Side-chain swaps in a nanobody against bacterial thioredoxin

The nanobody covered a mostly helical surface of bacterial thioredoxin, where a small hydrophobic patch lay among acidic and polar side chains. All structures and binding effects here were computed rather than measured, and could be mistaken.

Target sequence: MVLKFTDANFEDEVINSDMPVLVDFWAEWCGPCRMIAPIIERLAIDYLGQVKVGKLNVDENRETAIALGIMSIPTVMIFKDGKVLDTIIGYQPENVFREKIEKALKK

Starting nanobody: QVQLVETGGGLVQPGGSLRLSCTASGFLFILRTMTWYRQAPGKQRELVAVIKPLKGETNYTDSVRGRFTISRDNTKNMVYLQMNSLKPEDTAVYYCNVKGNTSWGQGTQVTVSS

Folding the sequences together gives this model.
Amino acid sequence: MVLKFTDANFEDEVINSDMPVLVDFWAEWCGPCRMIAPIIERLAIDYLGQVKVGKLNVDENRETAIALGIMSIPTVMIFKDGKVLDTIIGYQPENVFREKIEKALKK
Amino acid sequence: QVQLVETGGGLVQPGGSLRLSCTASGFLFILRTMTWYRQAPGKQRELVAVIKPLKGETNYTDSVRGRFTISRDNTKNMVYLQMNSLKPEDTAVYYCNVKGNTSWGQGTQVTVSS
Repeated sequence: MVLKFTDANFEDEVINSDMPVLVDFWAEWCGPCRMIAPIIERLAIDYLGQVKVGKLNVDENRETAIALGIMSIPTVMIFKDGKVLDTIIGYQPENVFREKIEKALKK
Repeated sequence: QVQLVETGGGLVQPGGSLRLSCTASGFLFILRTMTWYRQAPGKQRELVAVIKPLKGETNYTDSVRGRFTISRDNTKNMVYLQMNSLKPEDTAVYYCNVKGNTSWGQGTQVTVSS
């Protein structure tokens, strides 16, 4: 289950999360964002209870996107303990996402 | 690595004003809720004011509403507390903090006395 992150819930759901959070930054006009969507969905299932997985629409949530310096999409960020651990820009194969998740789970 | 430094306290007469400053570092300030707390001698630390990130919605404990104003400067990573119409019961050490953090700075002493 891929969560919906917004300007209103980002601090509580992402920054203050007890577990690592993967955030997919996307927009409706972004064709390549569709290419990673199935990957994000698989990650949400496979890491349920270990990593919170969600997406944030940058057109609807401009304040968070600007604050994080999102300059292009798709961009995926992994947060842990309120900090950005990793940023993945553009399309990448699924193993790249899994490698970064596994690093976040190790601490 | 959260660091919070409070300044601007002092001695002031009843009815007076002070502006407290909080310099913050070690976290994503622009995305975090910031708070002011105070602790009078022999009492528990109590919440004074809250300012949310982004749109900057604020809230206050009832005893200071209308007299105190919390604000933030995201470019300087600073939080302020403008305190007006000060009363002796406002005497306390004032602390800023970031939501979820359990460590405290040294605080800044505010003394309201005639």

Numbering runs sequentially along each chain, without an antibody scheme. At the start, the binder's CDR1 lay across target Phe10, Glu11, Ile15, Asn16, Ala67 and Leu68. CDR2 met target Asp7, Glu11 and Glu63, and CDR3 reached target Asp12.

The first candidate combined Leu28→Met and Arg32→Gly in CDR1. Leu28 had grazed target Ile15, Gly82 and Val84, while Arg32 had formed a salt bridge with target Glu11, rested on Ile15 and hydrogen-bonded to Asn16. Predicted binding was far down against the starting design. No reliable pose emerged. Losing the arginine's interactions was a plausible cause, though the swaps were not separated.

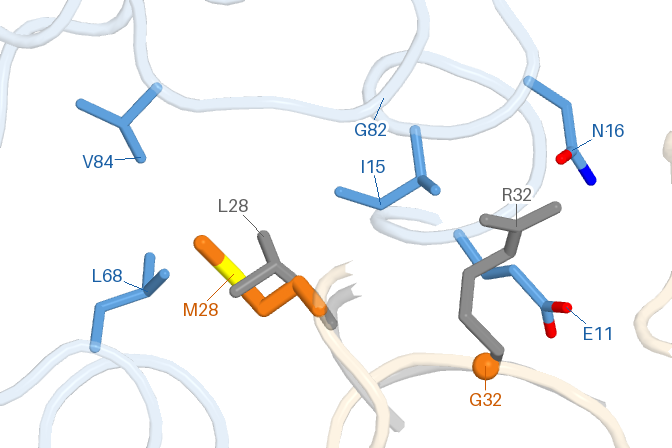
Leu28→Met and Arg32→Gly, with old side chains in gray, new ones in orange, and target residues including Glu11, Ile15 and Asn16 in blue. Only one of the repeated predictions is pictured each time, with dashes for its possible hydrogen bonds; the description keeps to bonds found in a majority of the models.

Next came Leu28→Asn with Leu31→Ile. Binder Leu28 had sat at the rim, whereas Leu31 had nestled against target Phe10, Ile15, Ala67 and Leu68. The pair was expected to lower affinity sharply. The binder could not be placed with confidence. Isoleucine branches closer to the backbone and may have fitted the patch poorly, but the polar asparagine could also have contributed.

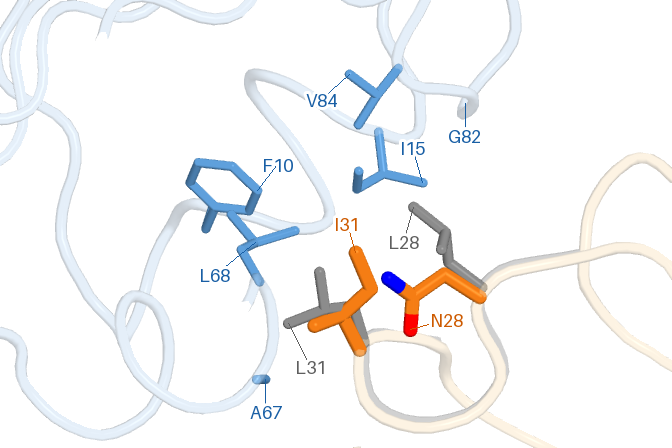
Leu31→Ile and Leu28→Asn beside target Phe10, Ile15, Leu68 and Val84.

Thr33→Tyr and Pro53→Asn changed two binder residues around target Glu11. Thr33 had hydrogen-bonded to it, including through the backbone, and Pro53 had leaned against it. This variant was modelled as much the weaker binder. Its placement was uncertain; perhaps tyrosine was too long to reproduce threonine's close hydrogen bonding, though the proline swap might also have altered CDR2.

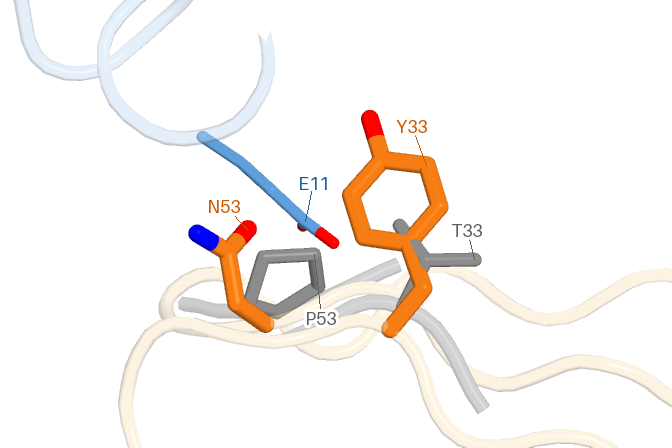
Thr33→Tyr and Pro53→Asn with target Glu11.

Leu31→Tyr alone replaced the binder leucine lying on target Phe10, Ile15, Ala67 and Leu68. Incorporating it was predicted to reduce affinity greatly. There was no dependable pose to inspect, but a bulky ring with a hydroxyl probably suited this small nonpolar patch poorly.

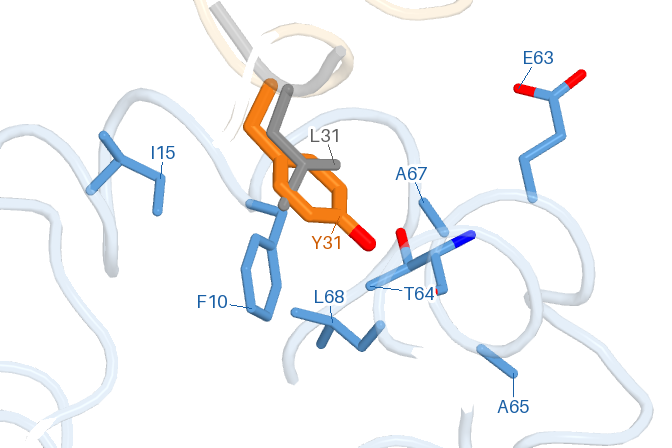
Leu31→Tyr among target Phe10, Ile15, Ala67 and Leu68.

Another candidate paired Arg32→Leu with Leu54→Val. The arginine had engaged target Glu11, Ile15 and Asn16, and the CDR2 leucine had touched target Asp7 and Glu63. Computed binding was down against the running best. The geometry was unresolved. Leucine cannot supply arginine's salt bridge or hydrogen bond, and valine has less reach than leucine, so either swap could have mattered.

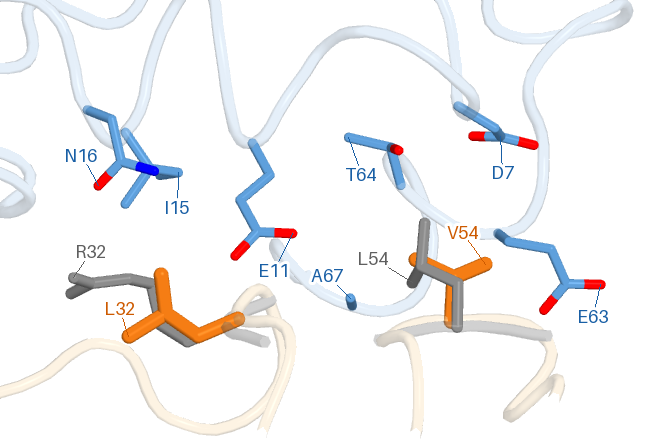
Leu54→Val and Arg32→Leu near target Asp7, Glu11, Asn16 and Glu63.

Arg32→Tyr changed only the binder residue spanning target Glu11, Ile15 and Asn16. It was expected to lower affinity substantially. No convincing pose was found. A neutral, rigid ring was presumably a poor substitute for a flexible, positively charged side chain beside the glutamate.

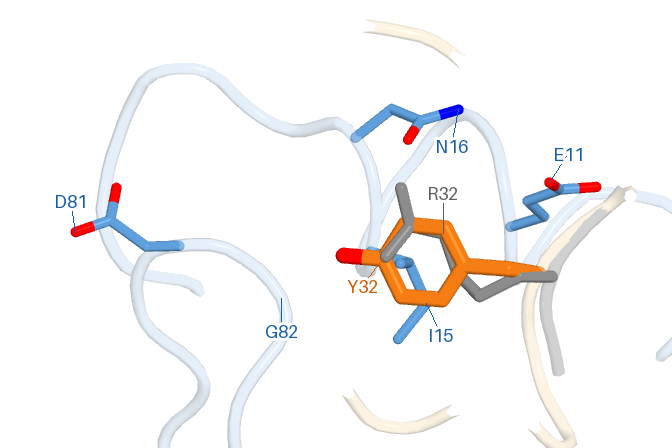
Arg32→Tyr beside target Glu11, Ile15 and Asn16.

Leu31→Phe came with Lys99→Glu in CDR3. The leucine had occupied the target's hydrophobic patch, and the lysine had formed a salt bridge with target Asp12. The result was a far weaker binder by prediction. Its contacts could not be assigned reliably. Crowding at the patch and repulsion between the new glutamate and Asp12 were both reasonable suspects.

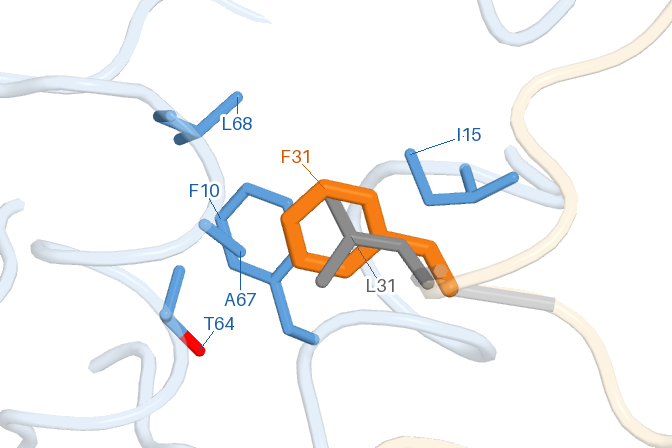
Leu31→Phe among target Phe10, Ile15, Ala67 and Leu68.

Leu28→Phe enlarged the binder residue that had skimmed target Ile15, Gly82 and Val84. Incorporating it reduced modelled affinity. The ring settled against target Leu68 and Val84, but binder Lys55 lost its contact with target Glu63. Extra bulk at one edge may have disturbed the fit elsewhere.

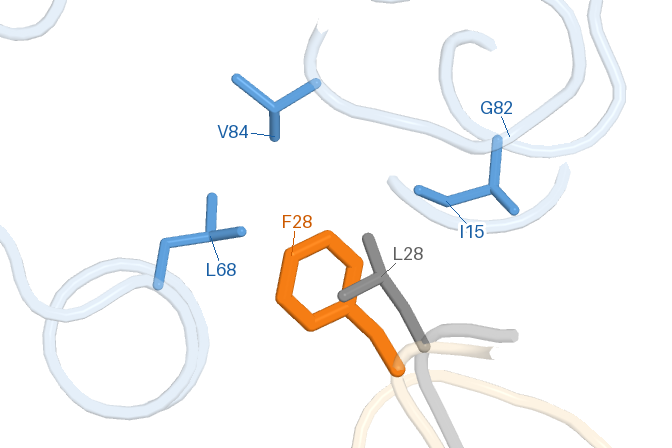
Leu28→Phe with target Ile15, Leu68, Gly82 and Val84.

Leu54→Phe replaced the CDR2 leucine resting on target Asp7 and Glu63. Predicted binding went up, and this candidate became the running best. Phe54 touched target Glu63, while binder Leu31 gained target Thr64 and binder Arg32 added packing against Glu11. Binder Ile30, Leu31 and Pro53 lost packing against target Ala67, Phe10 and Glu11, respectively. The ring may have seated the loops better, but this mixed exchange did not clearly explain the gain.

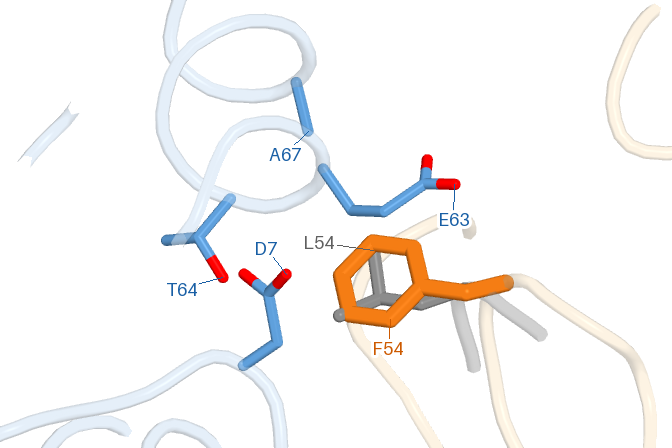
Leu54→Phe beside target Asp7, Glu63, Thr64 and Ala67.

On that background came Phe54→Tyr and Lys99→Met. Phe54 had touched target Glu63, and Lys99 had lain against target Glu11 while pairing with Asp12. The swaps were expected to lower affinity steeply. Tyr54 contacted target Asp7, Glu63 and Thr64 and hydrogen-bonded to Thr64, but Met99 only brushed Glu11. Binder Ile30 regained target Ala67, and binder Leu31 lost Thr64. The missing salt bridge may have outweighed the new contacts, although the tyrosine could have carried its own cost.

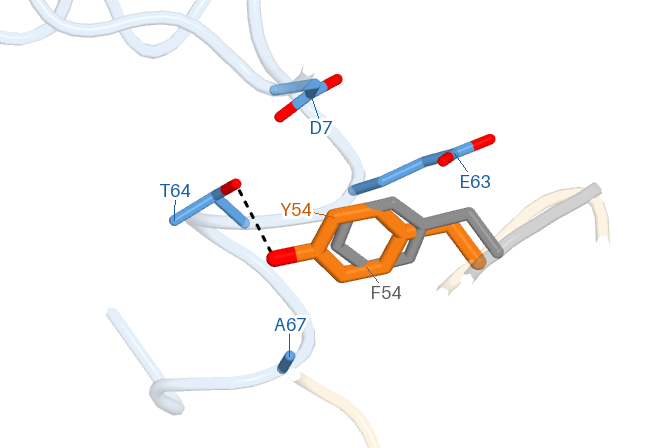
Phe54→Tyr with target Asp7, Glu63, Thr64 and Ala67.

Leu31→Asn altered the binder leucine that now lay on target Thr64, Ala67 and Leu68. Built from the running best, it was predicted to be much the weaker binder. No trustworthy pose resulted. Asparagine is close to leucine in size, which suggested that this site needed nonpolar character as well as fit.

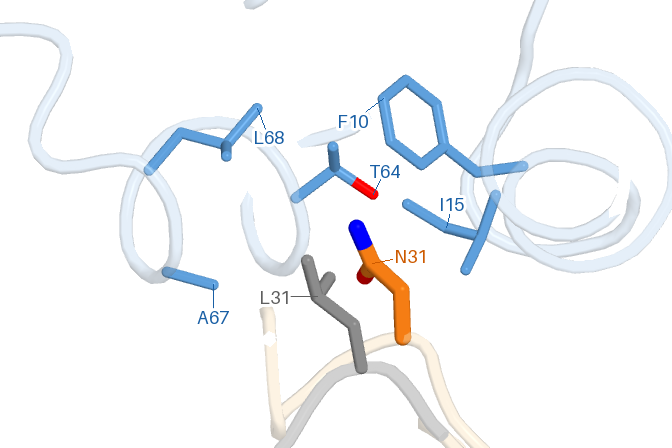
Leu31→Asn near target Phe10, Thr64, Ala67 and Leu68.

Leu28→His changed a binder residue in light contact with target Ile15, Leu68 and Gly82. Introducing it reduced computed affinity. His28 grazed only Leu68, while binder Ile30 and Phe54 picked up target Ala67 and Asp7, respectively. These contacts offered no clear explanation, though neither ring tried at this position had matched leucine.

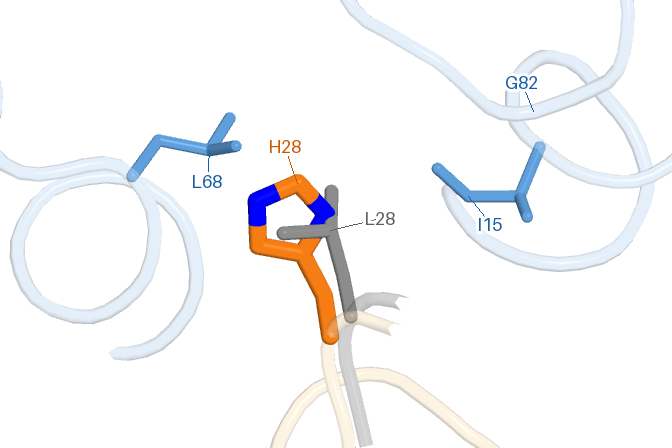
Leu28→His beside target Ile15, Leu68 and Gly82.

Ile30→Asp in CDR1 was combined with Gly100→Lys in CDR3. The old residues had only just reached target Ala67 and Asn16, respectively. Modelled binding rose, and both swaps joined Phe54 in the running best. Lys100 lay along target Asn16, hydrogen-bonded to its backbone and formed a salt bridge with Asp18, while Asp30 still hardly met Ala67. Binder Leu31 regained target Phe10, and Phe54 added target Asp7 and Thr64. The new charge pair was a plausible contributor, but neither swap was tested alone.

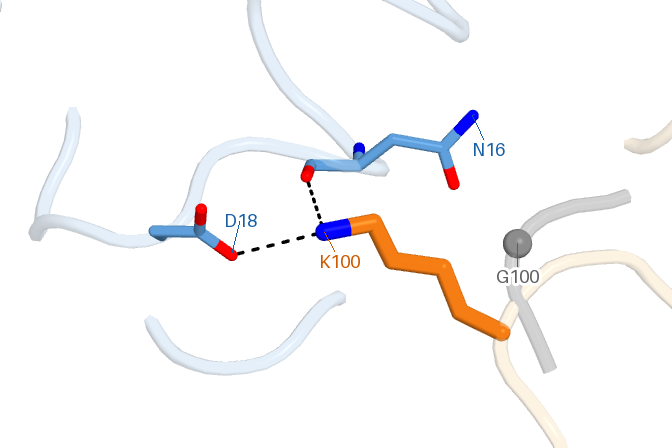
Gly100→Lys with target Asn16 and Asp18.

Phe54→Leu restored the original binder residue where the ring had covered target Asp7, Glu63 and Thr64. The reversal was expected to lower affinity. Leucine kept Asp7 and Glu63, but both it and binder Leu31 lost Thr64. Although Leu31 gained target Ile15 and binder Pro53 regained Glu11, the broader phenylalanine again seemed the better fit.

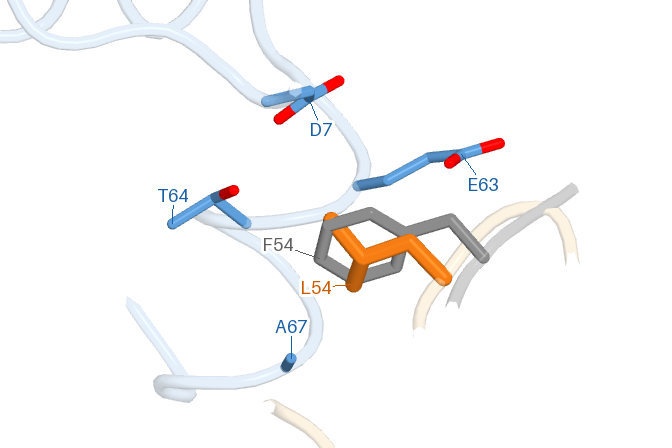
Phe54→Leu near target Asp7, Glu63, Thr64 and Ala67.

Leu31→Ser and Phe54→Lys replaced two hydrophobic binder residues. Leu31 had contacted target Phe10, Thr64, Ala67 and Leu68, and Phe54 had contacted target Asp7, Glu63 and Thr64. This variant was computed to bind far more weakly than the running best. Its position on the target was uncertain. Any attraction between lysine and the nearby acids apparently could not make up for removing both nonpolar side chains.

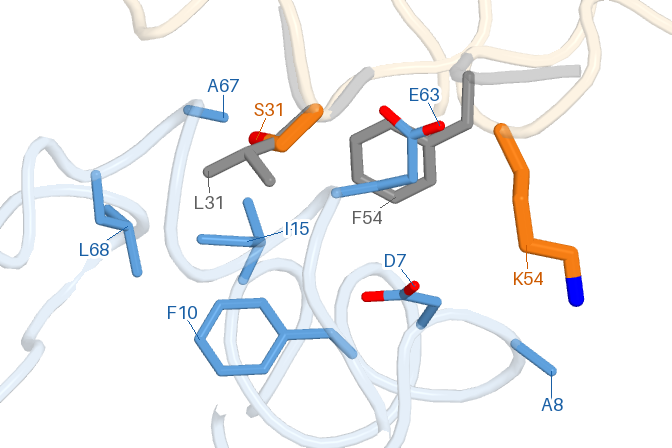
Leu31→Ser and Phe54→Lys laid onto the earlier design's pose, with target Asp7, Phe10, Glu63 and Leu68.

Arg32→Lys was paired with Phe54→Tyr. The arginine had engaged target Glu11, Ile15 and Asn16, and the phenylalanine target Asp7, Glu63 and Thr64. Incorporating both was predicted to cut affinity severely. Lys32 kept Ile15 and the Asn16 hydrogen bond but lost Glu11, salt bridge included. Tyr54 retained the ring's contacts and hydrogen-bonded to Thr64, and binder Leu31 gained Ile15. Positive charge alone may not have replaced arginine's reach and forked tip, though a penalty from tyrosine could not be excluded.

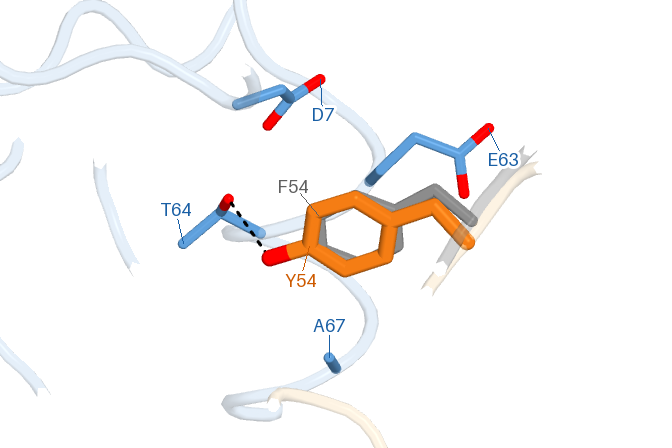
Phe54→Tyr beside target Asp7, Glu63, Thr64 and Ala67.

The best design overall carried Ile30→Asp, Leu54→Phe and Gly100→Lys. It was predicted to bind far better than the start, with moderate confidence in the modelled interface.

Final nanobody: QVQLVETGGGLVQPGGSLRLSCTASGFLFDLRTMTWYRQAPGKQRELVAVIKPFKGETNYTDSVRGRFTISRDNTKNMVYLQMNSLKPEDTAVYYCNVKKNTSWGQGTQVTVSS

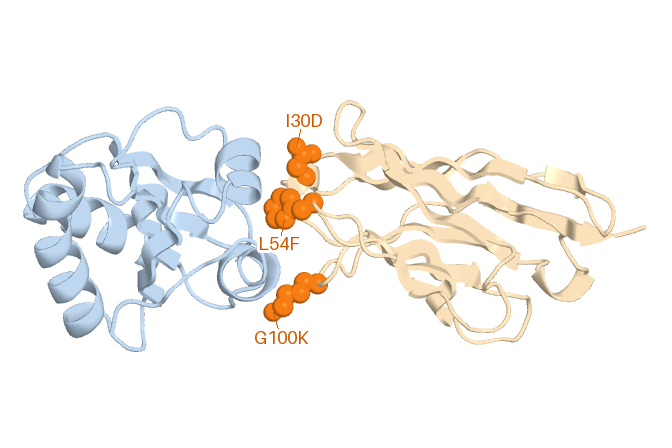
The final complex, with the target in pale blue, the binder in pale orange and the side chains that differ from the start as orange spheres.

For this target, the predictions favored an interface carried by binder positions 31, 32, 33, 54 and 100. In CDR1, that meant leucine at 31 on target Phe10, Thr64, Ala67 and Leu68, arginine at 32 across Glu11, Ile15 and Asn16, and a small hydrogen-bonding threonine at 33 beside Glu11. Phenylalanine was preferred to leucine at 54, over target Asp7, Glu63 and Thr64. Lysine at 100 complemented target Asp18, and lysine at 99 looked worth keeping, although the evidence for 33, 99 and 100 came only from paired swaps.

The predictions disfavored rings at binder position 28, bulky or polar replacements at 31, and every candidate that gave up Arg32 or Lys99. An added hydrogen bond from tyrosine at 54 never compensated in a candidate that also lost a salt bridge.